# Mutating a nanobody against a NifU N-terminal domain protein

## The starting design

The starting design is a 116-residue nanobody with no reliably predicted placement on its target, the NIF system FeS cluster assembly NifU N-terminal domain-containing protein. All structures and outcomes here are computed predictions, untested by experiment.

Target sequence: MEKGIPSDMYREHILELYKSPSNFGTLKNPSHESTEYNSVCGDEITIQLLIKNKVVKDIKFSGSGCVISTVSASLLTDKIKGMSPEDVKELSNKDILKLLKIKITPARIKCALLSLEAAKKALK

Starting nanobody: QVQLVESGGGLVQPRGSLRLSCAASGFTFSFAKMSWYRQAPGKEREMVSTINGFNGITNYSDSVKGRFTISRDNAKNTVYLHMNSLKPEDTAVYYCNAQDLEYDPWGQGTQVTVSS

This is the structural model for those sequences.
Amino acid sequence: MEKGIPSDMYREHILELYKSPSNFGTLKNPSHESTEYNSVCGDEITIQLLIKNKVVKDIKFSGSGCVISTVSASLLTDKIKGMSPEDVKELSNKDILKLLKIKITPARIKCALLSLEAAKKALK
Amino acid sequence: QVQLVESGGGLVQPRGSLRLSCAASGFTFSFAKMSWYRQAPGKEREMVSTINGFNGITNYSDSVKGRFTISRDNAKNTVYLHMNSLKPEDTAVYYCNAQDLEYDPWGQGTQVTVSS
């Protein structure tokens, strides 16, 4: 089945997200924060959340991520804005891999999951 | 087709300097996060330094901070590791790694030996 976005076009979309990721930066007054590090690839991601009225009102991420971890963080932070903290805690590894819509090798799976780990730890 | 080739290793005296190079081909170099790792006999491979694509943000292990400098030349598809104030514990095979969207190739390594 050869339907949907061709791999070359989706590759370009991913690279554009890498160049200009959603929600990249820092929050002035975050209510929750965590920094996670992946020793295998050297990536570091900080997630900052503003929780208000039991909703993720705002979220930012920063750090030194590779293409996979940066794009994953951009897509994840868009997804969880507006969610309850309880729903964020219930997000699975499969949910994040599904957002990426590309095949992730076993060696790169930890890169893809780093932002989710940071978001969950920020809420504990 | 996807290839990383390290060079510049050798034998050097303590407090000496060395520059490693890693030439890349077969992928979009400017997007890739480039890294240097090293492995001493009987030890696990460890991260030494990384440099991101586009924004150029660097990172260093604590053991090399202030002594090593990573840089990249996107026009030559090459990443460098400038090693200063070398110590016998820096003796290892140094590997180049790239993390592109689809590929995460490794080079074959270049030996750095710092005499005691």

Residues are numbered sequentially along each chain, without an antibody numbering scheme. Each mutant is built on and compared with the template, the best design so far.

## D100S/L101G

The CDR3 mutant D100S/L101G is predicted to bind more weakly than the start. It removes a negative charge and a hydrophobic side chain, but neither design has a dependable pose, so contacts cannot explain the loss.

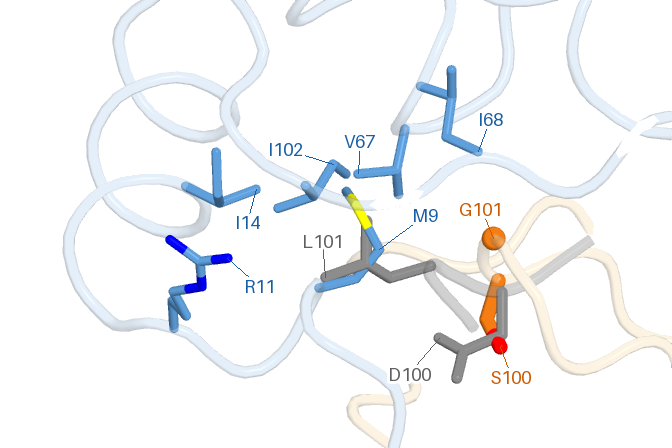
D100S/L101G near target Arg11, Ile14 and Val67, with old side chains gray, new ones orange and target residues blue. The close-ups each come from a single predicted structure, whose polar contacts are dashed; the text goes by what most predictions agree on, which may be fewer bonds.

## F31I/N59K

F31I/N59K is about level with the template by the score. A branched aliphatic side chain in CDR1 and a positive charge in CDR2 leave the placement uncertain, and the starting design stays.

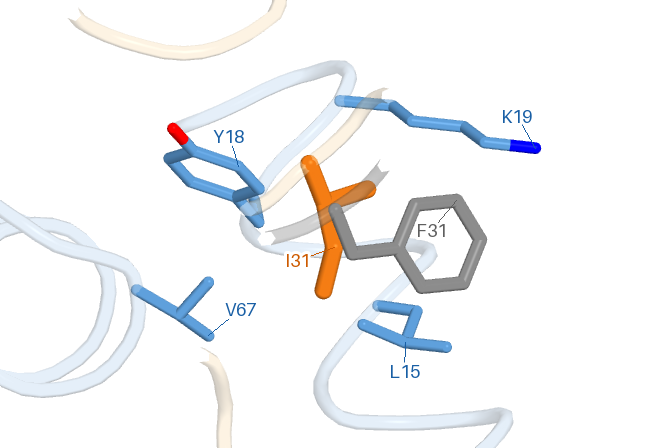
F31I beside target Leu15, Tyr18 and Lys19.

## F31L/Q99R

F31L/Q99R is predicted to bind more tightly and becomes the template. A credible pose emerges: in CDR1, Leu31 rests against target helix residues Leu15 and Lys19, with a backbone hydrogen bond to target Tyr18. In CDR3, Arg99 meets target Cys41, although it lies near the like charge of target Arg108. Neither mutation can be credited alone.

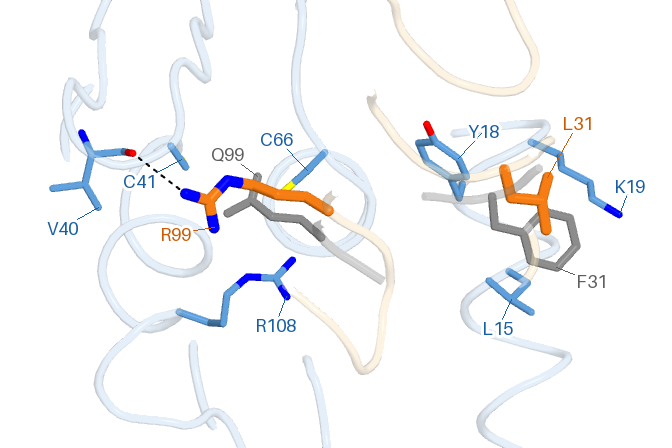
F31L/Q99R with target Leu15, Tyr18, Lys19, Cys41 and Arg108.

## L31V/K33P

By the score, L31V/K33P is far inferior, and the pose becomes uncertain again. The template's Lys33 forms a salt bridge with target Asp43 and hydrogen bonds to the backbone of target Gly42 and Ser64. Proline cannot supply these and may distort CDR1, though the shorter Val31 could also contribute.

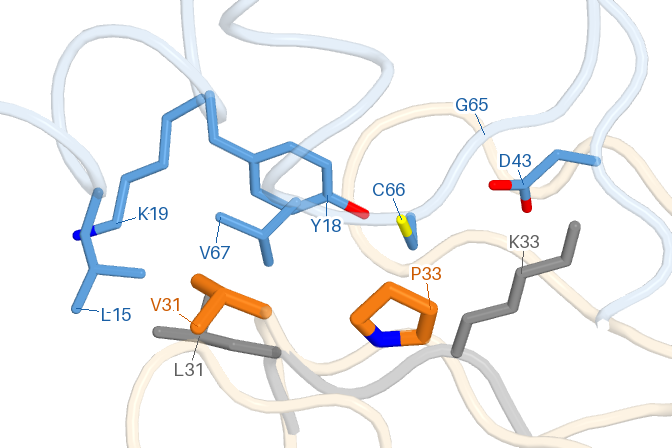
L31V/K33P with target Leu15, Tyr18, Asp43 and Cys66.

## F54D/L101M

Weaker binding is predicted for F54D/L101M, which has no clear placement. In the template, Phe54 lies against target Lys19, and Leu101 against target Arg11, Ile14 and Val67. Trading a ring for a carboxylate, or branched leucine for flexible methionine, may loosen this packing.

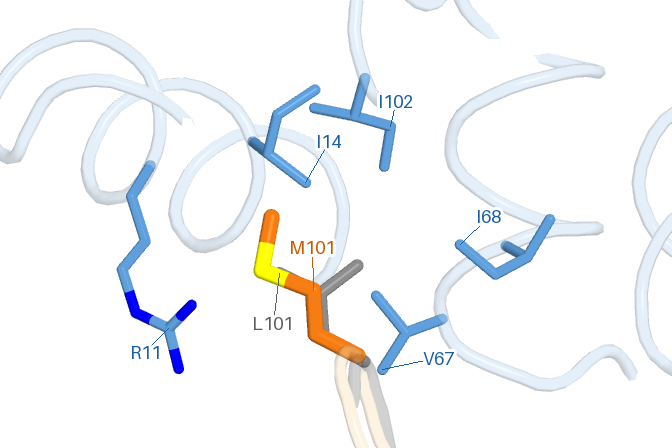
L101M among target Arg11, Ile14 and Val67.

## K33D/F54Y

K33D/F54Y is inferior by the score and loses the defined pose. Binder Asp33 puts a negative charge where lysine pairs with target Asp43, so repulsion is plausible. The effect of the added hydroxyl on binder Tyr54 cannot be separated out.

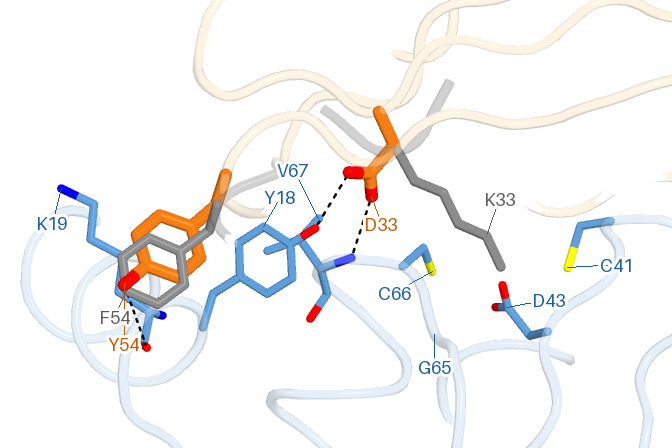
K33D/F54Y with target Tyr18, Lys19 and Asp43.

## L31G/N52D

L31G/N52D is predicted to bind much more tightly and is the new template. Binder Asn52 only grazes target Ser64 and Gly65, whereas Asp52 sits against both, hydrogen bonding to the serine and to the glycine's backbone. A carboxylate is a good acceptor for such loop donors.

Binder Gly31 gives up leucine's helix contacts and just brushes target Tyr18. Elsewhere in the binder, Lys33 gains a hydrogen bond to target Ser64 and Phe54 reaches target Tyr18, while Tyr37 loses its bond to the backbone of target Cys41. Removing bulk may let the loops settle differently, but the two mutations' shares are unknown.

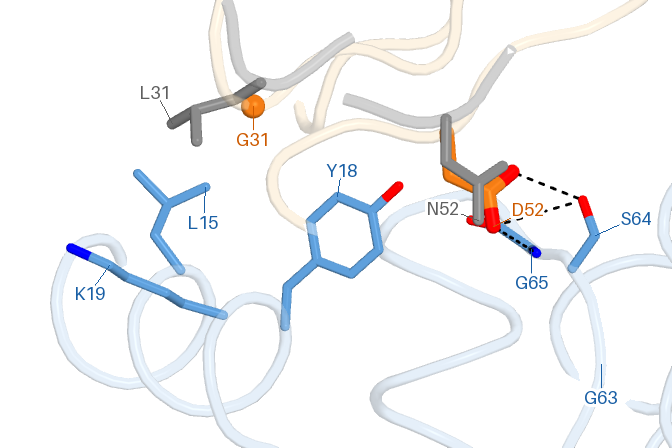
L31G/N52D with target Tyr18, Ser64 and Gly65.

## G31Y/D52N

G31Y/D52N proves far inferior by the score. Binder Tyr31 recovers the helix contacts that leucine makes, and Tyr37 regains target Cys41. However, binder Asn52 loses the hydrogen bonds to target Ser64 and Gly65, and binder Lys33 shifts to that serine's backbone. This suggests that the polar network is worth more than packing at position 31.

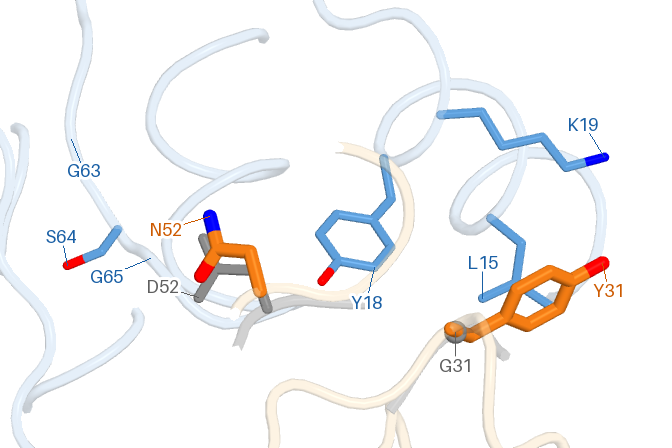
G31Y/D52N with target Leu15, Lys19, Ser64 and Gly65.

## F54H

F54H alone is predicted to bind much more weakly. Histidine touches the same target residues as phenylalanine, Tyr18 and Lys19, so the contacts do not explain the drop. A smaller, more polar ring may be a poorer partner for tyrosine's ring and lysine's hydrocarbon stem.

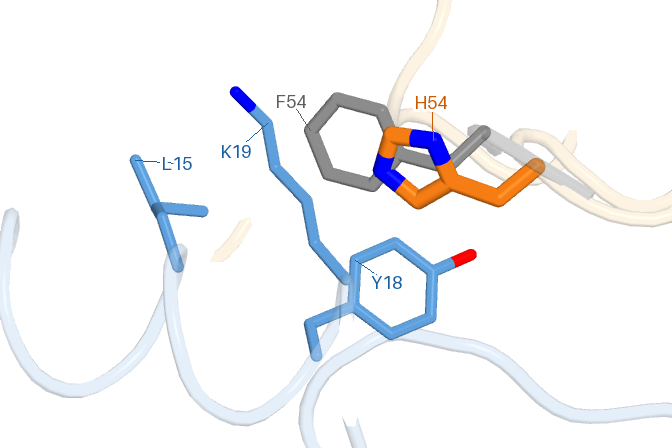
F54H beside target Leu15, Tyr18 and Lys19.

## D52N/G53P

The CDR2 mutant D52N/G53P is inferior by the score. Binder Asn52 keeps a hydrogen bond to target Ser64 but loses target Gly65, and binder Lys33 loses its bond to that serine. Proline at binder position 53 replaces glycine's backbone hydrogen bond to target Tyr18 with packing. Either mutation could be costly, since both positions give up polar contacts.

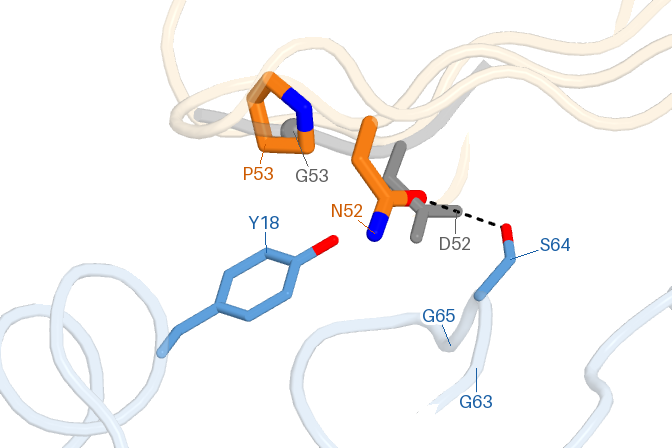
D52N/G53P with target Tyr18, Ser64 and Gly65.

## K33R

With K33R, the nanobody is predicted to bind more weakly. Arginine retains the salt bridge to target Asp43 and the bond to the backbone of target Gly42. Yet both it and binder Asp52 lack the hydrogen bonds to target Ser64, and binder Arg99 leaves target Cys41. Charge alone seems insufficient: lysine's compact tip probably fits this network better.

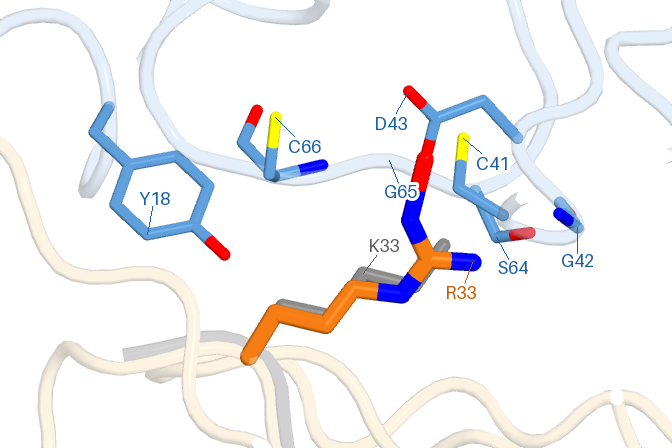
K33R among target Gly42, Asp43 and Ser64.

## G53S

G53S comes out inferior by the score. Serine both touches and hydrogen bonds to target Tyr18, where glycine bonds through its backbone. The contacts show no obvious penalty; CDR2 may prefer a backbone shape that glycine adopts more easily.

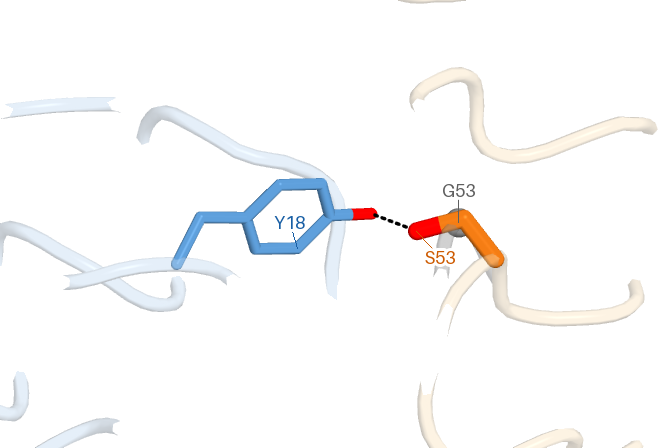
G53S next to target Tyr18.

## F54Y/L101D

F54Y/L101D is predicted to bind more weakly. Binder Tyr54 keeps phenylalanine's partners, while Asp101 gains a salt bridge to target Arg11 and exchanges target Ile14 for Leu15. Binder Ile57 also reaches target Gly63. The salt bridge may not repay the cost of placing a charge among nonpolar side chains, though the tyrosine could share the blame.

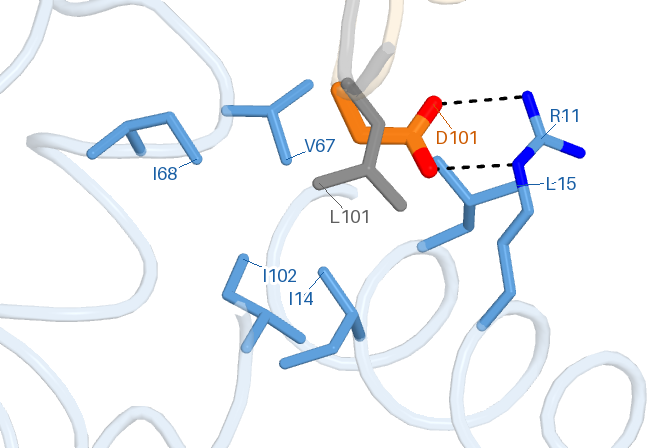
L101D with target Arg11, Ile14, Leu15 and Val67.

## F54Y/L101Y

By the score, F54Y/L101Y is inferior to the template. The larger binder Tyr101 reaches target Leu15 and Ile102 but loses Val67, perhaps fitting the patch less snugly. Binder Tyr54 again keeps its contacts, but it is shared with the previous mutant and could underlie both losses.

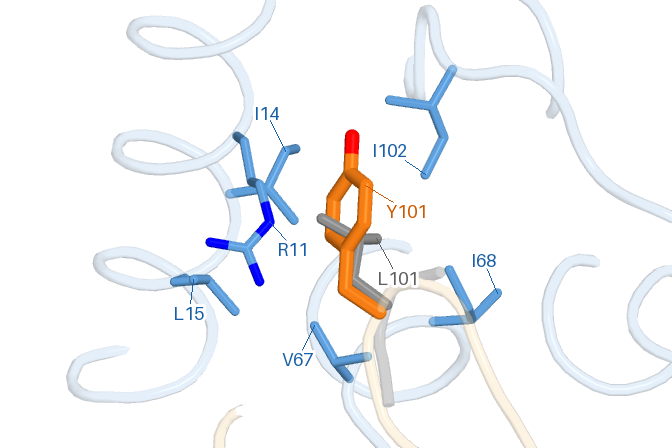
L101Y with target Ile14, Leu15, Val67 and Ile102.

## G31K/L101I

Predicted binding weakens with G31K/L101I. Binder Lys31 touches target Leu15, and Ile101 adds that same residue to leucine's partners. Binder Tyr37 and Met47 gain contacts with target Val40 and Gly42, respectively. These additions do not explain the result; bulk or charge at position 31, or altered branching at 101, may be unfavorable.

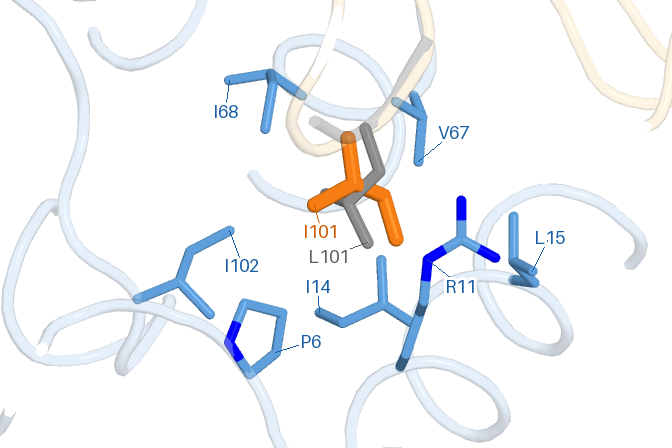
L101I among target Arg11, Ile14, Leu15 and Val67.

## N59L

N59L is superior by the score and is carried forward. Binder Asn59 hydrogen bonds to target Ser64 and the backbone of target Gly42; leucine instead lies against target Glu44 and Ser64. Binder Lys33 already bonds to both of asparagine's partners, so those bonds may be dispensable, and a nonpolar cover beside the network may be more useful.

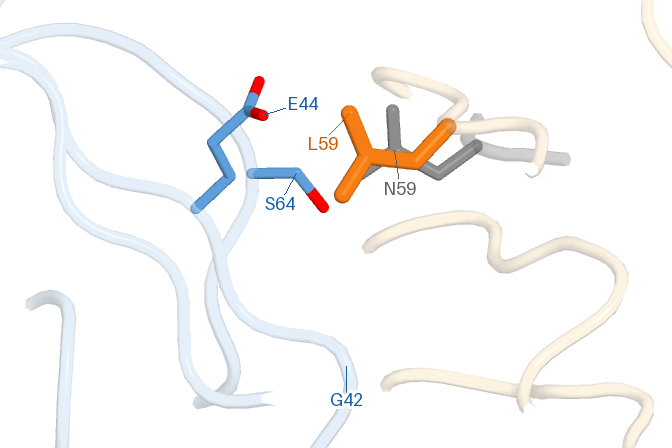
N59L beside target Gly42, Glu44 and Ser64.

## F31G/N52D/N59L/Q99R

The best design carries F31G/N52D/N59L/Q99R and is predicted to bind far more tightly than the start, with a confidently modelled interface.

Final sequence: QVQLVESGGGLVQPRGSLRLSCAASGFTFSGAKMSWYRQAPGKEREMVSTIDGFNGITLYSDSVKGRFTISRDNAKNTVYLHMNSLKPEDTAVYYCNARDLEYDPWGQGTQVTVSS

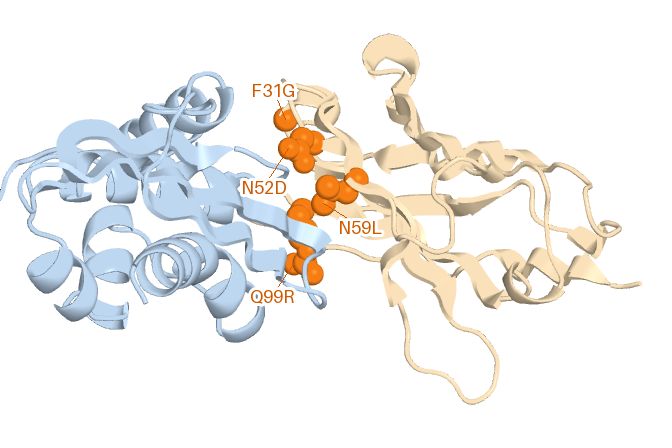
The whole final complex, with the target pale blue, the binder pale orange and the F31G/N52D/N59L/Q99R side chains as orange spheres.

## What this target wants from a binder

The predictions favor a precise polar center. Binder Lys33 pairs with target Asp43 and bonds to target Gly42 and Ser64, while binder Asp52 engages target Ser64 and Gly65. Alongside, binder Ile57 and Leu59 provide nonpolar packing.

Along the target helix, they favor binder Phe54 against target Tyr18 and Lys19, with glycines at binder positions 53 and 31, though Gly31 is never tested alone. Binder Leu101 covers target Arg11, Ile14 and Val67, and binder Glu102 forms a salt bridge with that arginine. Binder Arg99 contacts target Cys41 and Arg108, but its separate value is unresolved.

In the binder, the predictions most clearly disfavor arginine at 33, histidine at 54 and serine at 53. Paired mutations also argue against proline or aspartate at 33, asparagine at 52, bulk at 31 and replacing Leu101. Extra contacts alone are a poor guide, especially when they come at the expense of the hydrogen bonds around target Ser64.